# Binder notebook: microcompartment protein CcmL/EutN from *Oceanotoga*

Target sequence (possibly one domain of the protein): MFKSIGIIETRSIAFGYEIADKLLKDYDVELLQCKTKCPGKFIIIICSDTQNVNDAIISIKRHKNLIGNLLISDAHQKLIDGLKNKFDTYKNGAIGIVESLDIVTGINSLNKILKNNNVNLLKLNPSIMIGGKCYFIINGDLSSVEQAIFGGIDKKRLQTSVIANPDTELISKL

Starting binder, 70 residues: HLSNEEKFEIYYKEAKRLAAENPDDPDFQYLYEYIQMVGDYMEDGDADDDRLDYLLGQGAYLIEYLEARQ

Here is the predicted structure of the unmutated complex.
Amino acid sequence: MFKSIGIIETRSIAFGYEIADKLLKDYDVELLQCKTKCPGKFIIIICSDTQNVNDAIISIKRHKNLIGNLLISDAHQKLIDGLKNKFDTYKNGAIGIVESLDIVTGINSLNKILKNNNVNLLKLNPSIMIGGKCYFIINGDLSSVEQAIFGGIDKKRLQTSVIANPDTELISKL
Amino acid sequence: HLSNEEKFEIYYKEAKRLAAENPDDPDFQYLYEYIQMVGDYMEDGDADDDRLDYLLGQGAYLIEYLEARQ
């Protein structure tokens, strides 16, 4: 059974902590992220079955401090692990780097790649710069990485690169 | 209530103006680039309304923040 992810952003850090505590107490959800996000926002990412995530989001949907919320269904386990800072280890092969201007575009693209391709996830950085620029790094044999990036996602809103045989010093800095 | 298309038109004009007034500030340039990406998403034939609402809410917050900093 795949799990769903709930993303919640608030304009108040204090309210963000209060909401996260309430959601954990009222719903059987796992907290994947609960932290400040530039500029002055707070992000909460929860994981559970789809109904439970949806019910959790609905319970807070009308609060004045919410910037936005979104449900992402059928999340791949490697995506969930990556949001908890747990990644695969590079052994060999190519890497693919994918960059998006927002976290939701990045997460949706990564989820599609992971579901449709046999690749490893080496890095996921969901929030860079003001507004949440996102990137991730996948790994596999060259054909799998190329299929994932060129055949599997809508590149119109993404920046991508494929490195067929990455230098070991580059890998050590991931 | 404004439609998502109406919100986008407003946010696009504001983001463009803010970027033009602050050409050397990467935060203002990012805001404009972000709103352009939202526009590209809207032009897709199967854009998801919930995702679009999320993206526009982020854009609105960023515009408010950067305008106050100006």

Every structure below, and every rise, fall or tie in rank, is a computed estimate; nothing was measured.

## Helix 3, from Asp50 to Leu62

The first mutant carried one swap, Asp50 to Trp, at the start of the binder's helix 3. It ranked level with the incumbent, which stayed as it was. Asp50 had only grazed the target's Leu70. Trp50 lay against the target's Ile57, Leu70 and Leu71 and hydrogen-bonded to Asn69, through both that residue's backbone and its side chain. Elsewhere, the binder's Tyr54 gained contact with the target's Ile103, while the binder's Glu33 lost Leu101. A large aromatic side chain suits greasy neighbors, yet these extra contacts brought no predicted gain.

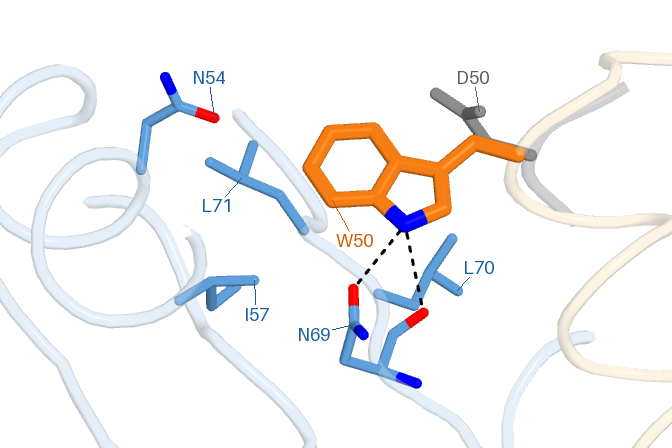
Close-up of Asp50 to Trp, with the old side chain in gray, the new one in orange and the target's Asn54, Ile57, Asn69, Leu70 and Leu71 in blue. In every panel, a dashed line is a polar contact in that particular model; the description keeps to bonds found in a majority of the models.

Further along the same helix, Leu62 to Met was the next swap. There was no real change in rank, and the incumbent was kept. Leu62 had sat against the target's Pro39, Ile130 and Gly131; Met62 kept the last two and lost Pro39. The binder's Tyr30 also lost its hydrogen bond to the backbone of Gly131, while its Tyr54 picked up Ile103. Both side chains are hydrophobic and similar in size, which probably explains why the exchange was tolerated.

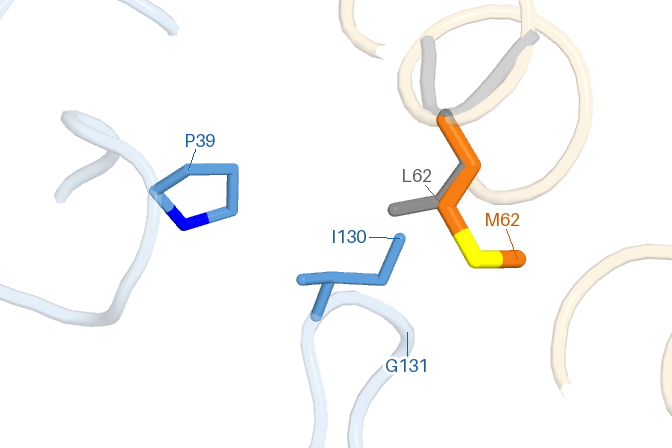
Close-up of Leu62 to Met, with the target's Pro39, Ile130 and Gly131.

## Where helices 2 and 3 meet the target

Two swaps came together in the next mutant: Tyr34 to Leu on helix 2 and Leu55 to Lys on helix 3. It ranked far lower, so neither was carried forward. In the incumbent, both binder residues rested against the target's Asp102. The mutant's binding arrangement could not be predicted reliably, leaving no new contacts to read. Lys55 might have been expected to attract Asp102, but any such benefit did not rescue the pair. Which swap did the damage can't be told from this mutant.

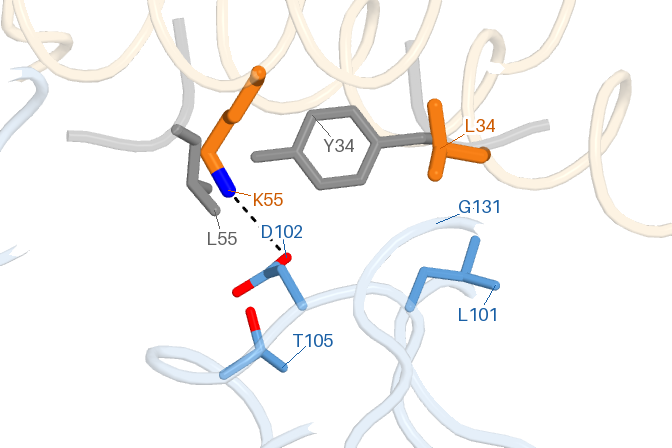
Close-up of Leu55 to Lys and Tyr34 to Leu, with the target's Leu101, Asp102, Thr105 and Gly131.

Another pair followed, Tyr30 to Phe on helix 2 with Gly57 to Arg on helix 3. The mutant and the incumbent ranked about equal, and the incumbent stayed. Tyr30 had touched the target's Leu101, Ile130 and Gly131, and its side chain had hydrogen-bonded to the backbones of Leu101 and Gly131. Phe30 lost those hydrogen bonds, having no hydroxyl, but kept the three contacts and added Lys133. Arg57 touched the target's Ile67 and hydrogen-bonded to the backbone of Leu66. The binder's Gln58 exchanged a hydrogen bond to Glu9 for one to the backbone of Ile67. Losses and gains may have offset each other, though the pair can't show how much each swap contributed.

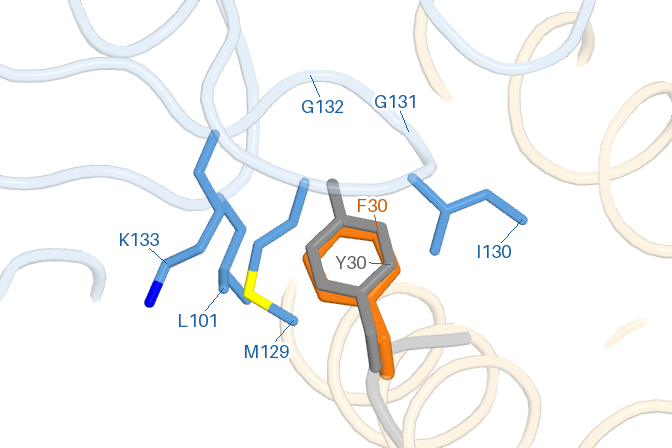
Close-up of Tyr30 to Phe, with the target's Leu101, Met129, Ile130, Gly131, Gly132 and Lys133.

Then came Tyr54 to Asn, in the middle of helix 3. This mutant ranked lower and was dropped. Tyr54 had nestled among the target's Ile7, Gly68, Asn69, Leu70 and Val104 and hydrogen-bonded to Glu9. With Asn54 the complex could not be placed with confidence, so its contacts are unknown. Asn is smaller, polar and not aromatic, and it probably could not fill the space Tyr54 had occupied among those mostly nonpolar neighbors.

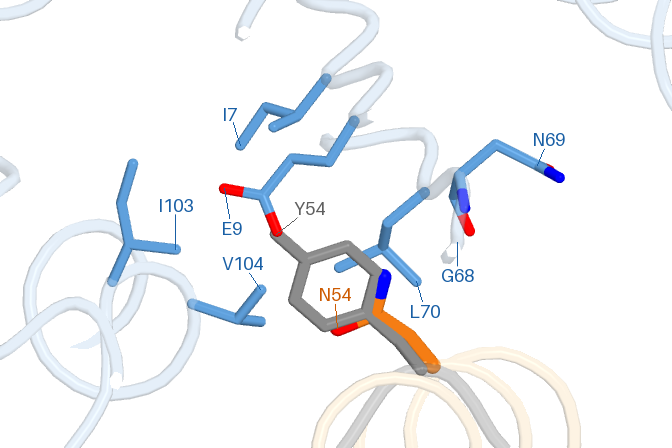
Close-up of Tyr54 to Asn, with the target's Ile7, Glu9, Gly68, Asn69, Leu70, Ile103 and Val104.

## The loop and the polar side of helix 3

The next mutant joined Asp48 to Ser, in the loop between helices 2 and 3, with Gln58 to Asn on helix 3. It ranked higher and became the incumbent, so both swaps were carried forward. Residue 48 had no steady contact with the target before or after. Gln58 had hydrogen-bonded to the target's Glu9 and Lys41; the shorter Asn58 kept only Lys41.

Changes elsewhere were mixed. The binder's Asp40 gained a hydrogen bond from its backbone to the target's Arg157, Tyr41 gained one to Thr105, and Asp44 added a salt bridge with Lys156. Against that, Met37 lost its contact with Arg157, and Arg51 lost its hydrogen bond to Thr105. The new polar contacts on helix 2 may account for the rise, but neither swap can be given the credit.

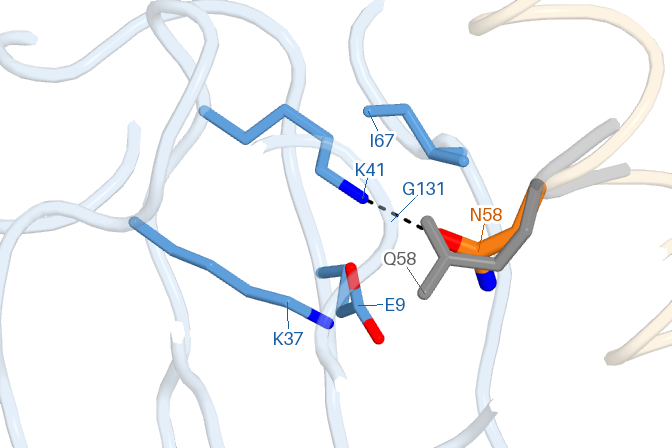
Close-up of Gln58 to Asn, with the target's Glu9, Lys37, Lys41, Ile67 and Gly131.

Asp46 to Asn changed the same loop, two residues earlier. The mutant ranked lower, leaving the incumbent in place. Asp46 had formed a salt bridge with the target's Arg157, despite sitting near the like-charged Asp154. Asn46 had no steady contact. Around it, the binder's Tyr41 lost both Thr105 and Arg157, and Asp44 lost its salt bridge with Lys156; new contacts from Tyr34, Met37 and Asp40 did not make up for this. Asn is close to Asp in size but uncharged, so the lost negative charge is the likely cause.

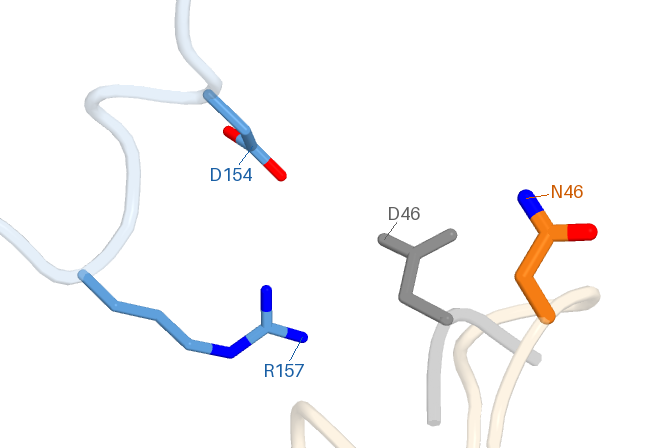
Close-up of Asp46 to Asn, with the target's Asp154 and Arg157.

## Helix 2, from Tyr30 to Asp44

Tyr30 came up again, this time as Tyr30 to Ala. The mutant ranked far lower and was rejected. The incumbent's Tyr30 still lay against the target's Leu101, Ile130 and Gly131, with hydrogen bonds to the backbones of Leu101 and Gly131. No trustworthy placement was found for the Ala30 mutant. Ala has neither the ring nor the hydroxyl, so it could supply little of what Tyr30 had offered.

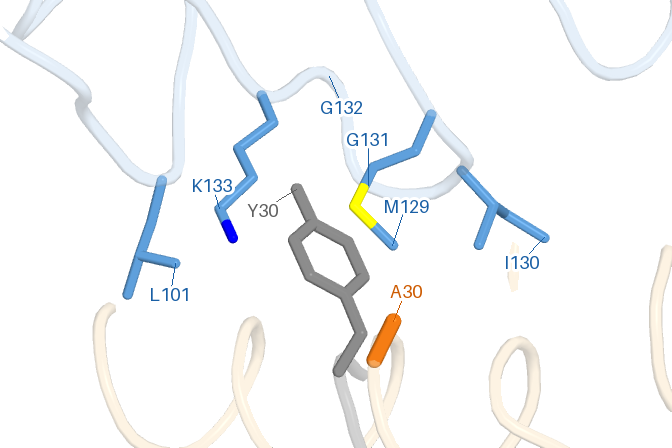
Close-up of Tyr30 to Ala, with the target's Leu101, Met129, Ile130, Gly131, Gly132 and Lys133.

Near the end of helix 2, Asp44 to Arg reversed a charge. Rank hardly moved, and the incumbent was retained. Asp44 had formed salt bridges with the target's Lys156 and Arg157. Arg44 bridged to Asp154 instead, while lying against Lys156 and Arg157, whose charge it shares. The target offers both charges here, so the new attraction may have balanced the new repulsion.

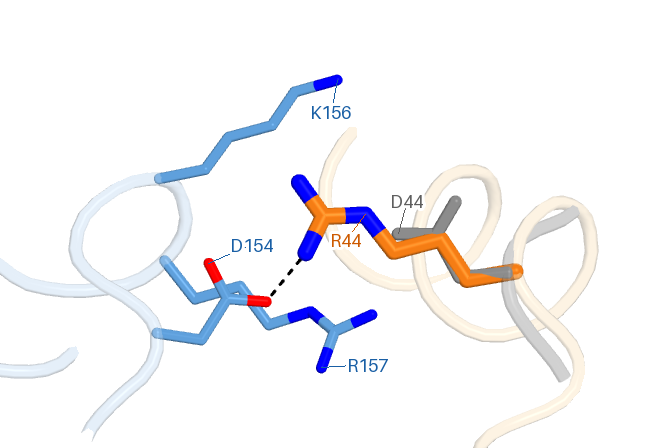
Close-up of Asp44 to Arg, with the target's Asp154, Lys156 and Arg157.

Met37 to Pro and Asp44 to Glu were then made together on helix 2. The result ranked lower, and neither swap was kept. Glu44 preserved both salt bridges, to the target's Lys156 and Arg157. Met37 had rested against the target's Leu101 and Asp102, whereas Pro37 only brushed Leu101. Among the other losses were two hydrogen bonds, from the backbone of the binder's Asp40 to Arg157 and from Tyr41 to Thr105. Proline fits poorly inside a helix, which makes it the likelier culprit, but the pair does not prove it.

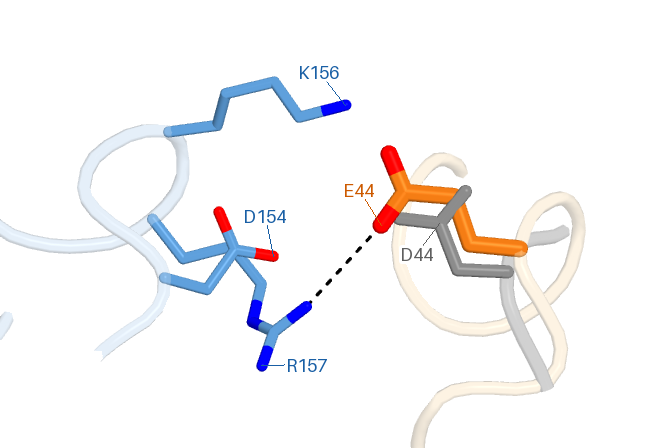
Close-up of Asp44 to Glu, with the target's Asp154, Lys156 and Arg157.

Tyr30 to Phe returned, now alone and on the newer incumbent. This time the mutant ranked lower and was set aside. Phe30 lost the hydrogen bonds to the backbones of the target's Leu101 and Gly131, and kept contact with Leu101 but not with Ile130 or Gly131. The missing hydroxyl probably mattered. The earlier tie had come with Arg57 and on a different background, so the two results can't be compared directly.

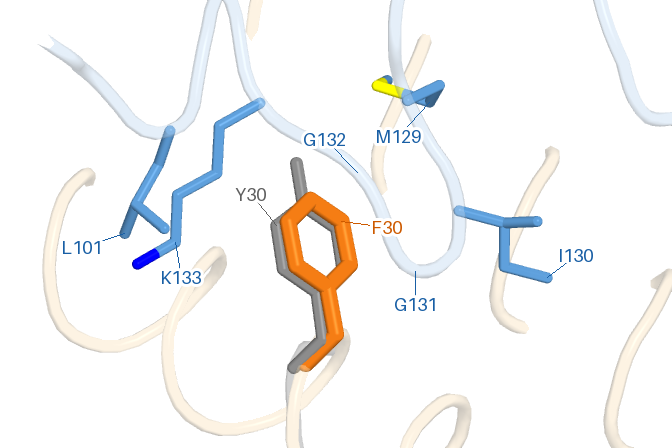
Close-up of Tyr30 to Phe, with the target's Leu101, Met129, Ile130, Gly131, Gly132 and Lys133.

At the middle of helix 2, the swap was Asp40 to Ser. The mutant ranked higher and took over as the incumbent. Asp40 had reached the target's Arg157 through a backbone hydrogen bond. Ser40 kept that bond and added one from its side chain to the same residue, while the binder's Met37 regained contact with Arg157. The added contacts on Arg157 plausibly explain the rise, even though Ser gives up a negative charge beside a positive one.

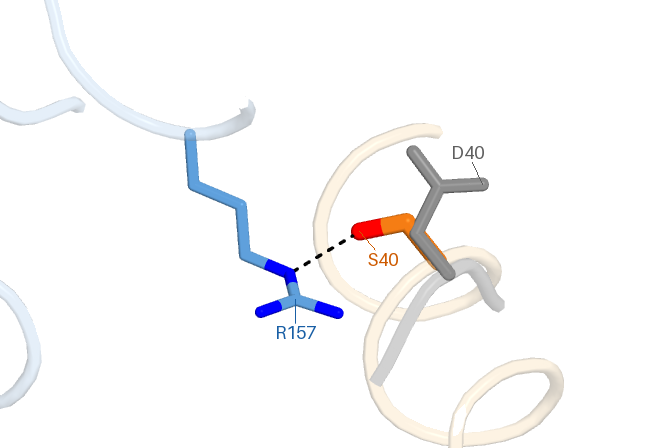
Close-up of Asp40 to Ser, with the target's Arg157.

## Helix 1 and the far end of helix 3

Glu5 to Lys reversed a charge on helix 1. It ranked about the same as the incumbent, which stayed. Neither side chain had a steady contact with the target, so a neutral result fits.

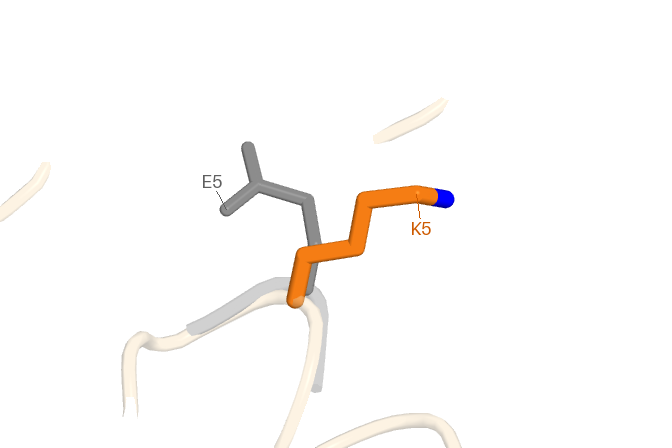
Close-up of Glu5 to Lys, where no target residue is close enough to be drawn.

Late in helix 3, Glu64 to Asp shortened an acidic side chain. Again the rank was essentially unchanged, and the swap was not adopted. Glu64 had formed a salt bridge with the target's Arg11; Asp64, with the same charge on a shorter side chain, made no steady contact. That bridge seems to count for little in the prediction.

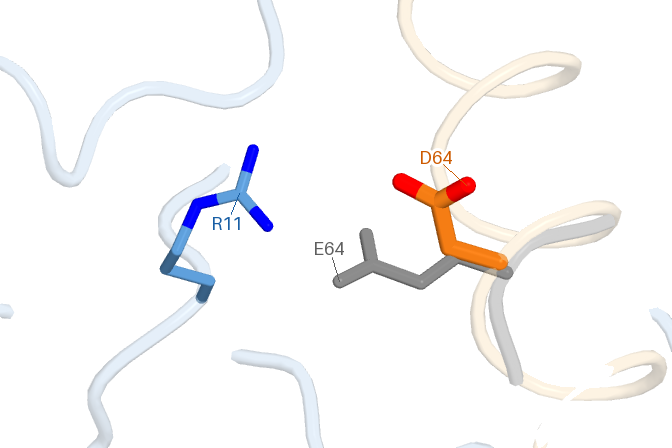
Close-up of Glu64 to Asp, with the target's Arg11.

## Helix 2 and the loop, around Arg157

Tyr41 to Gln, on helix 2, gave a mutant that ranked lower, and the incumbent held. Gln41 kept both of Tyr41's contacts, the hydrogen bond to the target's Thr105 and the touch on Arg157. The binder's Asp44 did end up near the like-charged Asp154. Losing the aromatic ring may have hurt, but the contacts alone do not settle it.

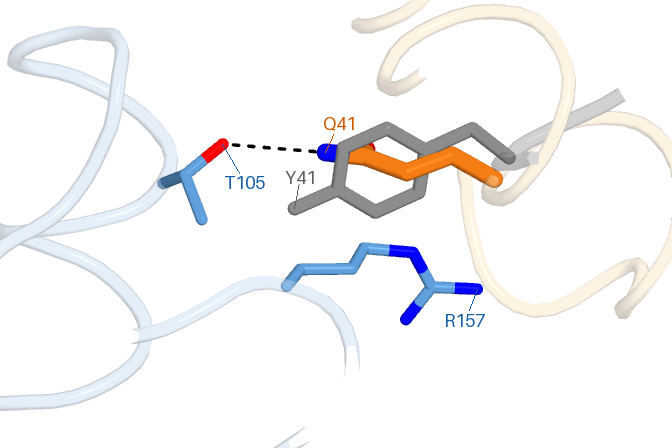
Close-up of Tyr41 to Gln, with the target's Thr105 and Arg157.

A double mutant paired Asp27 to Ser, early in helix 2, with Asp46 to Leu in the loop. It ranked far lower and was discarded. Ser27 kept Asp27's contact with the target's Ile130. Asp46 had formed salt bridges with Lys156 and Arg157, and Leu46 merely skimmed Asp154 and Arg157. An uncharged side chain cannot replace those bridges, so suspicion falls on residue 46, though the two swaps were not separated.

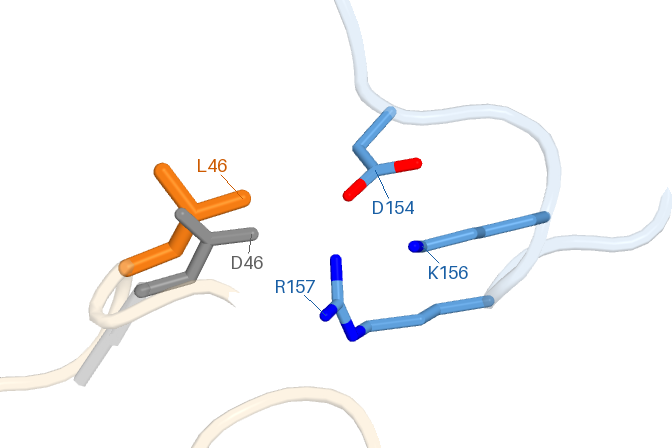
Close-up of Asp46 to Leu, with the target's Asp154, Lys156 and Arg157.

Met37 to Phe put an aromatic ring on helix 2. The mutant ranked lower and was not kept. Phe37 held all of Met37's contacts, with the target's Leu101, Asp102 and Arg157, and added Thr105. The contacts therefore do not explain the fall.

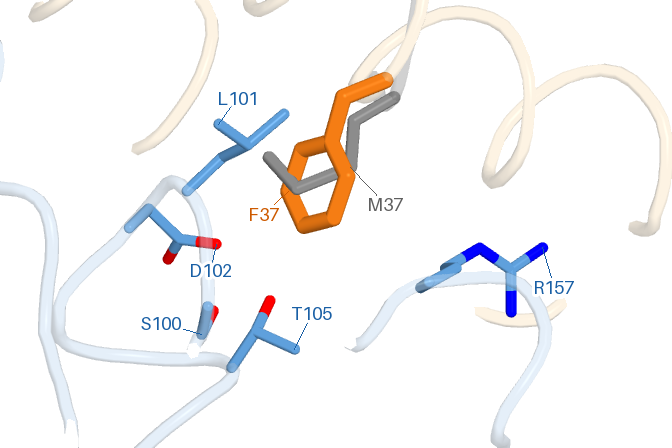
Close-up of Met37 to Phe, with the target's Ser100, Leu101, Asp102, Thr105 and Arg157.

## Helix 3 beside Leu70 and Val104

Arg51 to Met, near the start of helix 3, produced a mutant that ranked higher and became the incumbent. Both side chains lay against the target's Leu70 and Val104. Met is uncharged and hydrophobic, so it probably suits these two nonpolar neighbors better than Arg did.

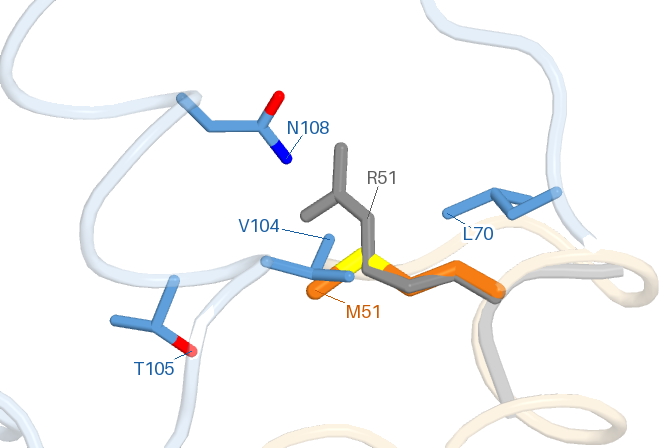
Close-up of Arg51 to Met, with the target's Leu70, Val104, Thr105 and Asn108.

## The final design

The last incumbent was the best design overall, and it ranked far higher than the start. It carried four swaps: Asp40 to Ser, Asp48 to Ser, Arg51 to Met and Gln58 to Asn.

HLSNEEKFEIYYKEAKRLAAENPDDPDFQYLYEYIQMVGSYMEDGDASDDMLDYLLGNGAYLIEYLEARQ

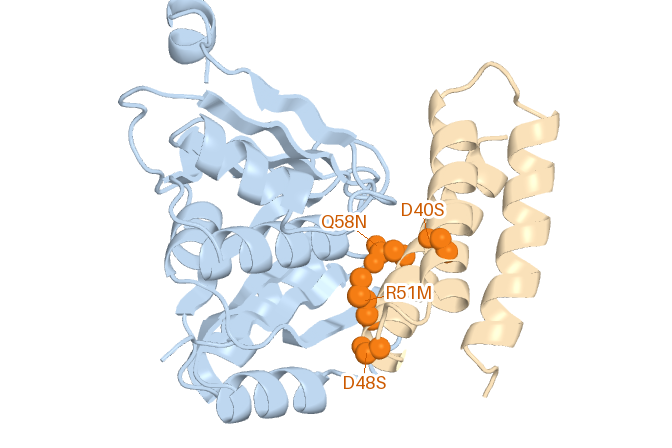
The whole final complex, with the target in pale blue, the binder in pale orange and the side chains that differ from the start as orange spheres.

## What this target wants from a binder

The predictions favor Tyr at binder position 30, where its ring meets the target's Leu101, Ile130 and Gly131 and its hydroxyl can hydrogen-bond to the backbone. Ala ranked far lower there; Phe ranked lower alone, but level when paired with Arg57. They also favor Tyr over Asn at position 54, amid the target's Ile7, Leu70 and Val104, and a hydrophobic Met over Arg at 51.

Around the target's Arg157, they favor Ser at 40, Tyr at 41 and a negative charge at 46. Position 44 appears more tolerant, since Arg ranked level with Asp. At 37, Met is preferred to Phe, for reasons the contacts leave open, and Pro is best avoided inside this helix, though it was tried only alongside Glu44.

Asn58 and Ser48 rose together, so their separate merits are unknown. Positions 5, 50, 62 and 64 each accepted the one swap tried without a clear change, a reminder that extra contacts, as with Trp50, need not raise the rank. The binder's Tyr61 and Tyr65 also touch the target but were never varied. The main things to avoid are small or polar replacements for Tyr30 and Tyr54, and the loss of the acid at 46.